Substitutions in a minibinder against a Clostridium SMI1/KNR4 family protein

Target sequence: MNDIREKITELINNYYDEGFFLGNTEESLIKEIEIRLGIILPESYKWYVKTYGCGGIGFDIIGVGKDNNLSVVNSTEKYRKFGLAKGLVVIEDVGEWIYCLDTDRIKDNECPVVTWSMHDKDGVIERNDNFYEYLLGNLNEAIDNL

Starting binder sequence: MKEVSLNRSMFEDFLIPEGKPIRVFTDDGVKYVKIERAEREGDILIYTFKDKKTGEVVTLEIDISKTDFDEMYELVREALRELV

Folding the sequences together gives this model.
Amino acid sequence: MNDIREKITELINNYYDEGFFLGNTEESLIKEIEIRLGIILPESYKWYVKTYGCGGIGFDIIGVGKDNNLSVVNSTEKYRKFGLAKGLVVIEDVGEWIYCLDTDRIKDNECPVVTWSMHDKDGVIERNDNFYEYLLGNLNEAIDNL
Amino acid sequence: MKEVSLNRSMFEDFLIPEGKPIRVFTDDGVKYVKIERAEREGDILIYTFKDKKTGEVVTLEIDISKTDFDEMYELVREALRELV
Repeated sequence: MNDIREKITELINNYYDEGFFLGNTEESLIKEIEIRLGIILPESYKWYVKTYGCGGIGFDIIGVGKDNNLSVVNSTEKYRKFGLAKGLVVIEDVGEWIYCLDTDRIKDNECPVVTWSMHDKDGVIERNDNFYEYLLGNLNEAIDNL
Repeated sequence: MKEVSLNRSMFEDFLIPEGKPIRVFTDDGVKYVKIERAEREGDILIYTFKDKKTGEVVTLEIDISKTDFDEMYELVREALRELV
């Protein structure tokens, strides 16, 4: 995991001006996210939000937004009203589907990334073993398309 | 009709990063579109999106006094369908 974090950091540093990143976030806001959602976040996502707040390169990871708005809380609570399972945390919303952390399957401080759609509420499809792999895949894709 | 999907979150706060790529999911795969221009004249929001590969552009004008976020997002999707 430390090697993949270092690779992600290198890619972001090299392509920072191609992306949009809001900026670092206080640790206390990350703990507040966990409290308000009633879940435990994986270490990879907590690191990303602490370091970058929200954003990405072409993609947009939901985290802590402008004026310390807990955007990930707002998005997750919204979709809970539409049937999103309580353990799922919304980290990207592309309209037709959303990408979520499956926090009910935390193991070794990491959990899968899955997709969910309010148009097919029974269908949760696993996309990645963890957030680091999801993020690295997104970064490599974005860089290949710059 | 081609399906187009893109992140909703970057539009909720009118945080559209001018000059930056946005990832667009299409039926033919993922494409990256540049936000060439984003400006506001009173209640009129003007976006220009550019396909870097073809150089084609689409311009969208939105009256935000008459358009809620869900409508704005759908208008952006529709404009991008014409581009990609």

All structures and binding effects described here are computed predictions, not measurements.

Problem: Any binding penalty from S9A, K20R, P21R and F25Y, with the starting binder as the baseline?

Solution: Yes, a large predicted penalty. Loop residue A9 cannot keep serine's hydrogen bond to target D60. In the first strand, R20 loses lysine's bonds to the backbone of target D17 and G19, R21 gains a salt bridge to target E18, and Y25 packs as before. No single substitution can be blamed.

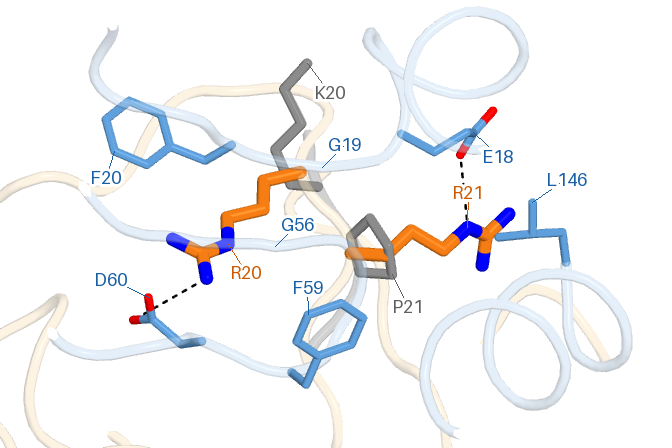
K20R and P21R near target E18, G19 and F20, with old side chains gray, new ones orange and target residues blue. Here and below, any dashes link polar atoms that lie close in one sampled model; a bond that most other predictions lack is treated as absent in the text.

Problem: Does the N7Y, L15E, P21A, R23Y mutant bind better than the baseline?

Solution: No, it is predicted to be far poorer. The binder shifts, and strand residue 23 loses its backbone hydrogen bond to target G58 and its salt bridge to target E92. Loop residue Y7 still bonds to target E92, but not to the backbone of target D60. E15 and A21 make little contact.

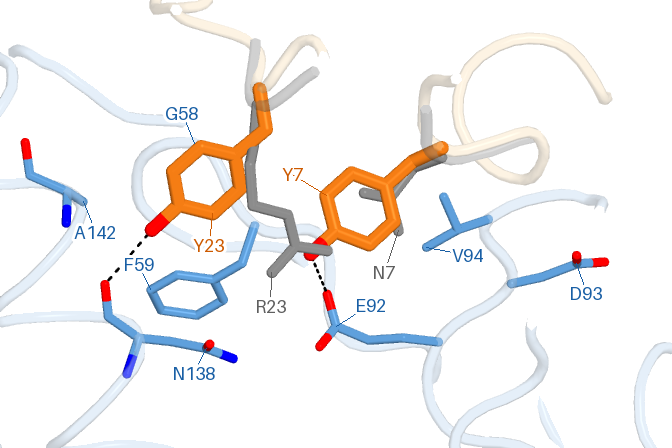
N7Y and R23Y near target G58, F59 and E92.

Problem: Is binding enhanced by P21K?

Solution: No, predicted binding is diminished. Proline rests on target G58, whereas lysine forms a backbone hydrogen bond and a salt bridge with target E18. However, binder S5 and Y73 lose contact with target V94, which may outweigh those gains.

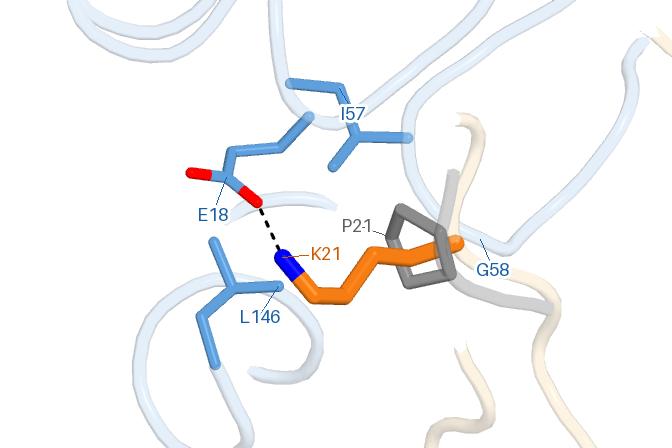
P21K near target E18, G58 and L146.

Problem: Would E3N make a stronger or a weaker candidate?

Solution: Neither; it is predicted to be equivalent. The substitution removes a loop charge near the like-charged target E96, but asparagine finds no steady partner. That repulsion apparently costs little.

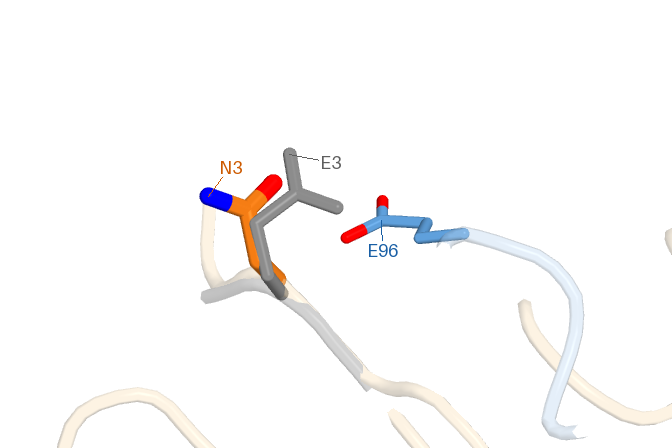
E3N beside target E96.

Problem: Assess whether L6I, P17T, I22T and Y32N together damage binding.

Solution: They do; predicted binding suffers greatly, and the mutant cannot be placed reliably on the target. In the baseline, L6 and I22 only graze the target, and loop residue P17 rests on target F20. Y32, in the second strand, lies against target G58, A142 and N145 and hydrogen-bonds to target E141. Losing that broad ring is one plausible cause.

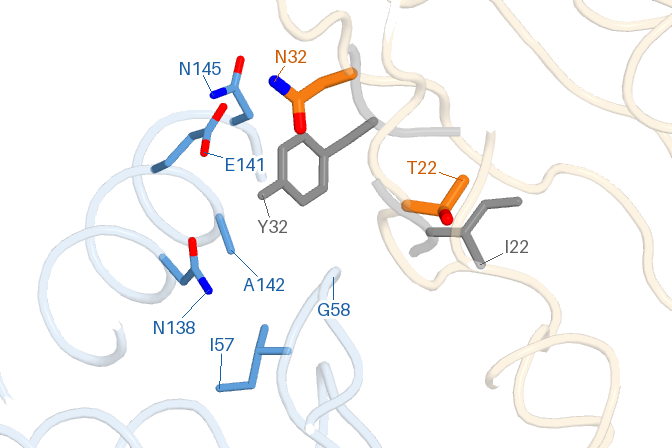
Y32N and I22T near target G58, E141, A142 and N145.

Problem: Which way does affinity move with K20R and R77A?

Solution: Downward, in the prediction. R20 trades the backbone bonds at target D17 and G19 for a salt bridge to target D60, while helix residue 77 loses its salt bridge to target E96. Either change could be responsible.

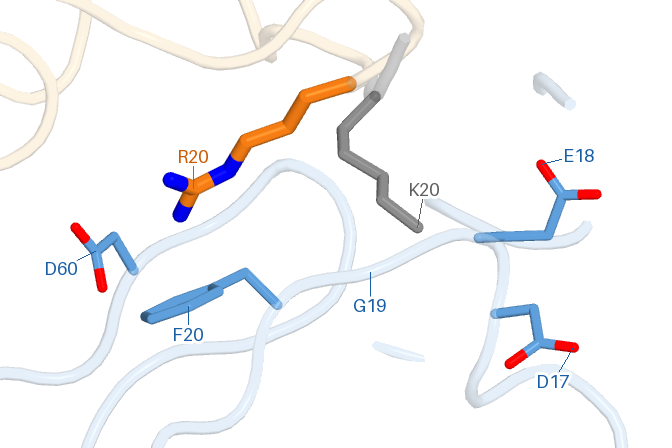
K20R near target D17, G19, F20 and D60.

Problem: Do L6M and F25W carry a binding penalty?

Solution: Yes, a penalty is predicted. Loop residue M6 remains peripheral, and W25 packs on target V94 and W97 as phenylalanine does. Binder S5 leaves target V94 and binder R23 turns from target E92 to N138, perhaps because the larger ring crowds them.

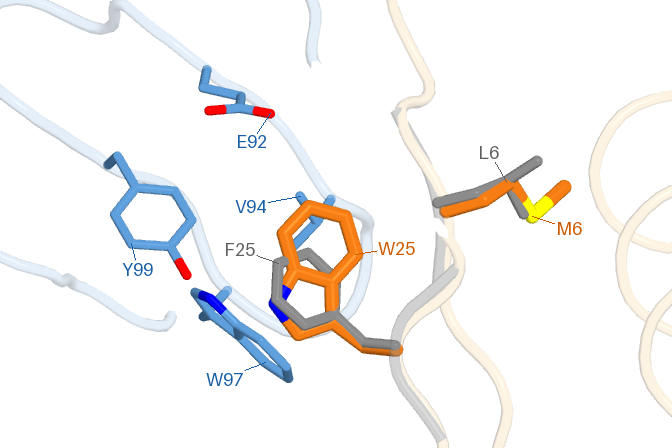
F25W and L6M near target V94 and W97.

Problem: Is the K20V mutant a better binder than the baseline?

Solution: No, it is modelled as much poorer. Valine touches target F20, but its side chain cannot hydrogen-bond to the backbone of target D17 and G19. Arginine also loses those bonds, suggesting that lysine's reach and amino tip suit this spot.

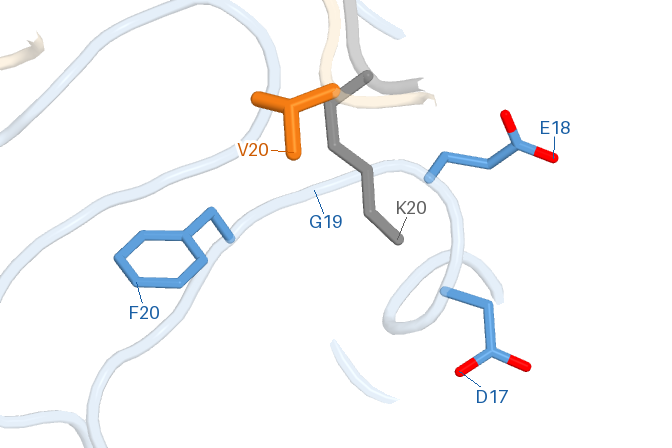
K20V near target D17, G19 and F20.

Problem: Do S5E, R8P, V30I and R77E enhance binding?

Solution: No, predicted binding falls sharply, with no dependable binding arrangement. Loop residue R8 normally makes a backbone hydrogen bond and a salt bridge with target D93, and proline has neither an amide hydrogen nor a charge. E77 would face the like-charged target E96, and E5 puts charge where serine meets target V94 and W97. I30 enlarges a contact with target E141. These effects cannot be separated.

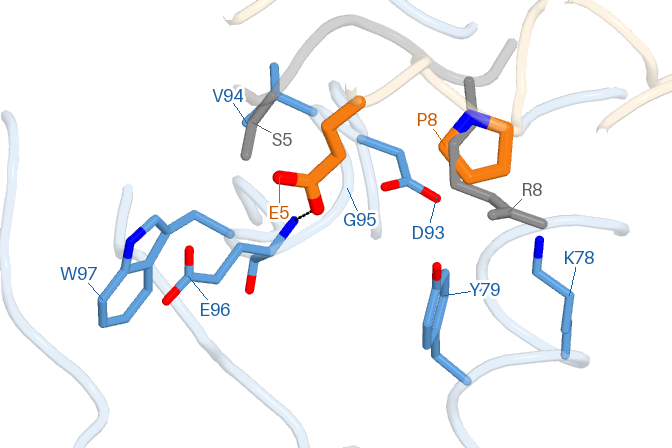
R8P and S5E near target D93, V94 and W97.

Problem: Would E3L, R8Y, R23L and Y32R make a stronger or a weaker candidate?

Solution: Far weaker, the prediction suggests, and its position on the target is uncertain. The mutant removes the arginines that pair with target D93 and E92, along with the ring against target A142 and N145. These losses seem likelier causes than the change at peripheral position 3.

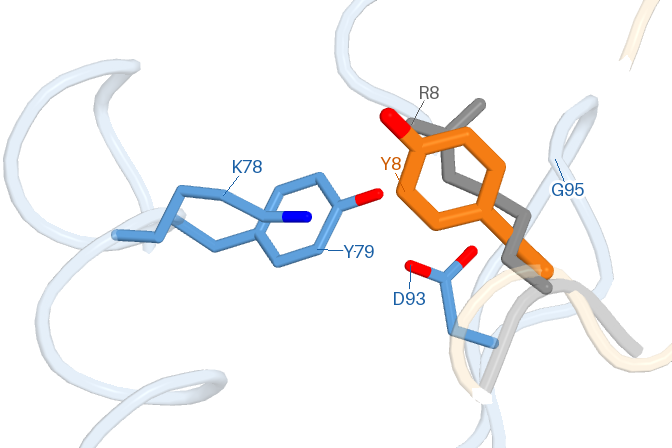
R8Y near target D93 and G95, with the mutant laid onto the baseline's pose.

Problem: Assess whether E12Q and V30A damage binding.

Solution: They do; computed binding suffers. Neutral Q12 loses the loop's salt bridge to target K78, and the smaller A30, in the second strand, scarcely reaches target E141. Either loss could matter.

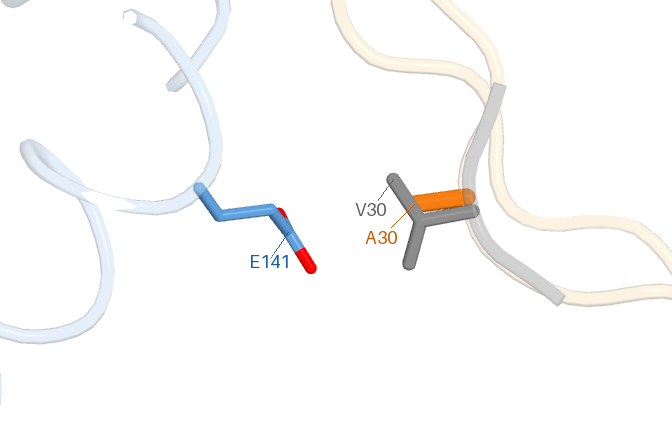
V30A beside target E141.

Problem: Which way does affinity move with L15N?

Solution: Nowhere; predicted affinity stays about level. Both side chains merely brush target K66, so this loop position seems to contribute little.

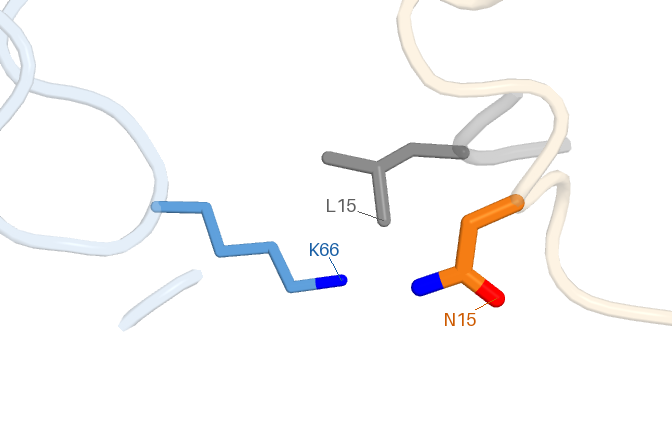
L15N beside target K66.

Problem: Any binding penalty from R23N?

Solution: Yes, a severe one is predicted, and no convincing complex emerges. Arginine lies along target G58 and F59, bonds backbone to backbone with G58, and reaches target E92. Asparagine is short and neutral, so length and positive charge probably help hold this strand in place.

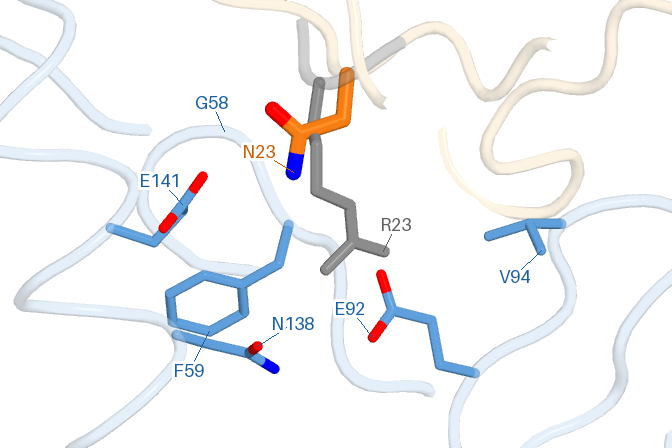
R23N near target G58, F59 and E92.

Problem: Does the L6Y, N7Q, R23A, V30I mutant bind better than the baseline?

Solution: No, it is predicted to be far poorer, again without a reliable placement. Removing R23 may be enough to explain this. Q7 also lengthens a side chain that bonds to target D60 and E92, while Y6 and I30 add bulk, with unknown individual effects.

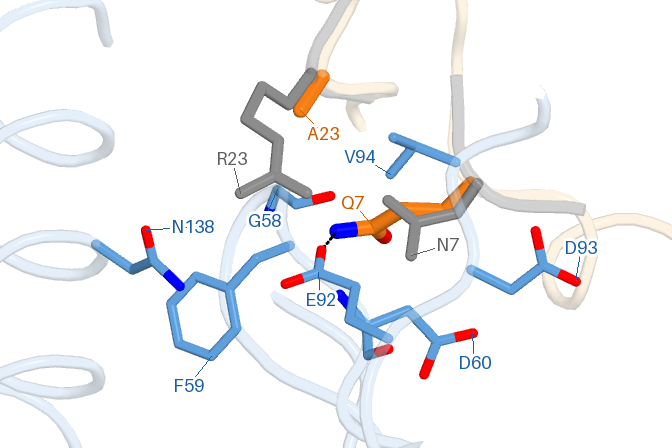
N7Q and R23A near target G58, D60 and E92.

Problem: Is binding enhanced by S9T?

Solution: Yes, predicted binding is enhanced. Threonine keeps the hydrogen bond to target D60 and the packing on target I62. Its extra methyl may steady the loop, where binder N7, D13 and F14 gain contacts with target F59, S71 and F20, respectively. This mutant becomes the baseline.

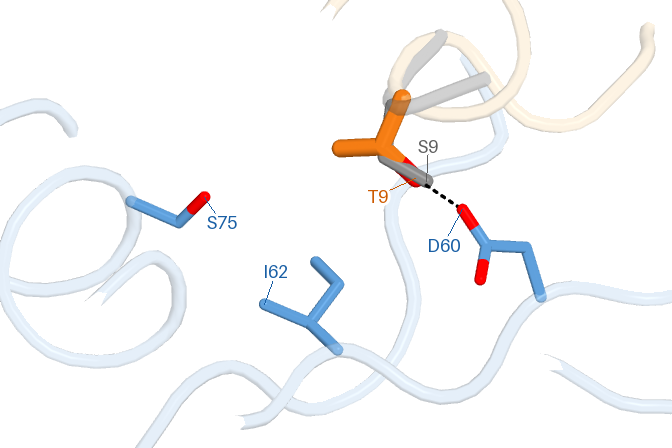
S9T near target D60 and I62.

Problem: Would I16E, P17R, P21I and F25Y make a stronger or a weaker candidate?

Solution: Stronger, by prediction. In the loop, E16 exchanges packing on target F20 for a salt bridge to target K66, while R17 stays on target F20 and adds a salt bridge to target D60. Unlike proline, I21 can donate a backbone hydrogen bond to target E18, and it packs on target I57 as well as G58 and L146. Lysine makes that bond too yet fares worse, so the bond alone is insufficient. Y25 keeps the existing ring contacts. The credit belongs to the group, and all four enter the baseline.

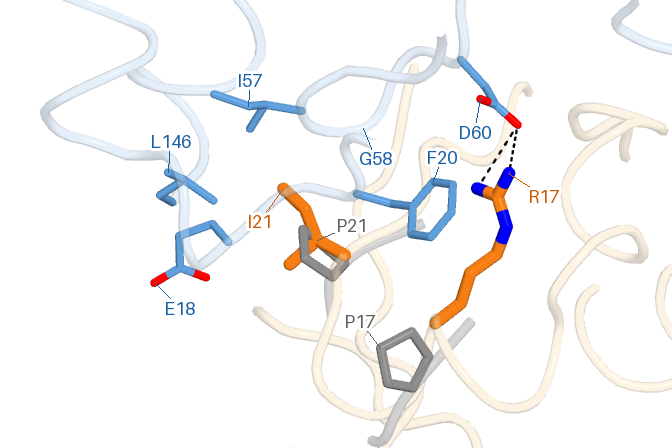
P21I and P17R near target E18, F20, I57 and D60.

Problem: Assess whether E16P damages binding.

Solution: It does; predicted binding suffers badly. The salt bridge to target K66 disappears, and binder T9 and R17 lose their bonds to target D60. Proline's constrained backbone may reshape the loop.

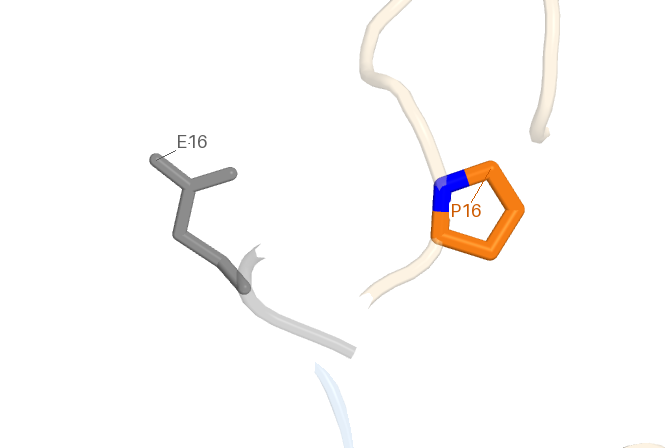
E16P, with the old binder laid onto the new pose and no target residue close enough to draw.

Problem: Which way does affinity move with D13N and I22Q?

Solution: Upward, as computed. Loop residue N13 stays on target F20 but gives up a salt bridge to target K66, and strand residue Q22 still only grazes target G58. Binder S5 and Y73 gain hydrogen bonds to the backbone of target V94, though the substituted residues' own contacts do not explain the improvement. Both substitutions join the baseline.

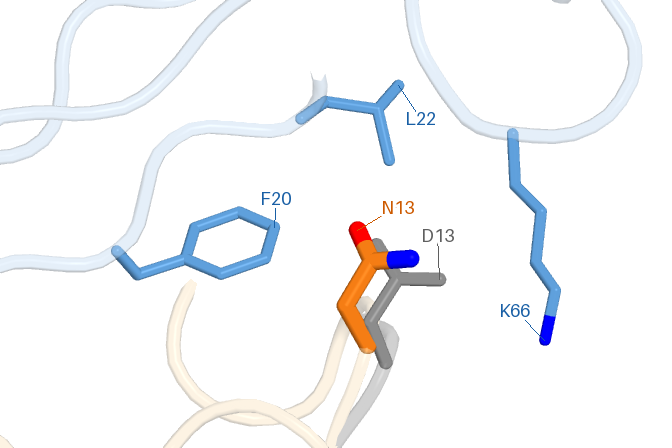
D13N near target F20, L22 and K66.

Problem: Does T9V carry a binding penalty?

Solution: Yes, a penalty is predicted. Valine has nearly threonine's shape and packs on target D60 and I62, but it cannot hydrogen-bond to D60. The hydroxyl therefore seems to matter, and the baseline keeps T9.

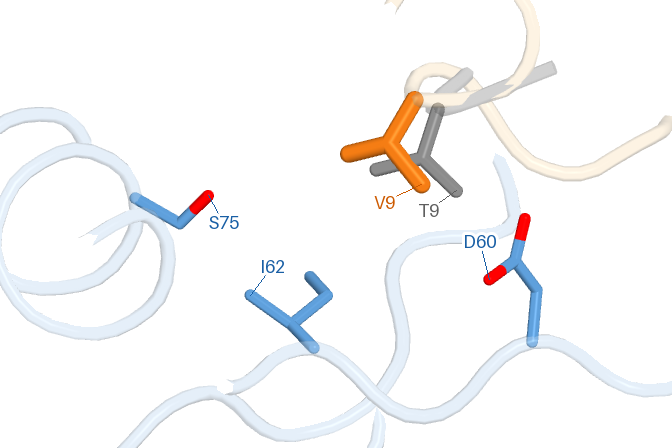
T9V near target D60 and I62.

The best design carries S9T, D13N, I16E, P17R, P21I, I22Q and F25Y. It has a confidently modelled interface and is predicted to bind far better than the starting binder.

Final binder sequence: MKEVSLNRTMFENFLEREGKIQRVYTDDGVKYVKIERAEREGDILIYTFKDKKTGEVVTLEIDISKTDFDEMYELVREALRELV

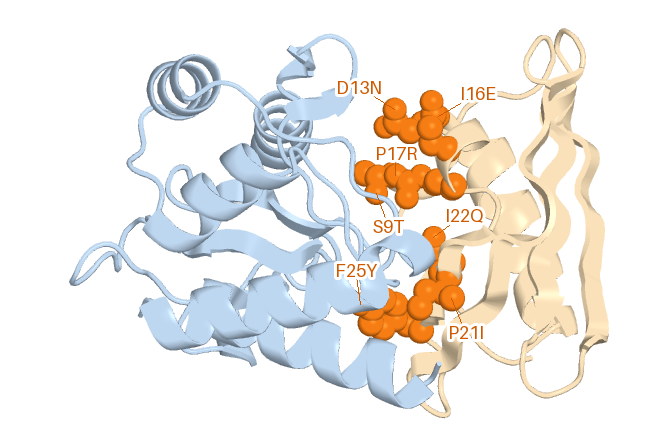
The final complex, with the target pale blue, the binder pale orange and side chains that differ from the start as orange spheres.

For this target, the predictions favor a binder strand that pairs with the backbone at target E18 and G58. Single substitutions support lysine at binder position 20, bonding to the backbone of target D17, and arginine at 23, which in the final design reaches target N138 and E141. In the loop they support threonine at 9, with its hydroxyl on target D60.

Evidence from grouped substitutions is less certain. It favors binder N7 at target E92, R8 along target D93, R17 at target D60 and R77 at target E96, all polar or positive groups facing acidic residues. It also favors packing by binder I21 on target I57 and L146, Y25 on target V94 and W97, and V30 and Y32 on the target helix around E141.

The predictions argue against proline at binder position 16, lysine at 21, valine at 9 or 20, and replacing R23. Positions 3 and 15 tolerate asparagine. An added salt bridge is no guarantee of better predicted binding, especially when contacts elsewhere are lost.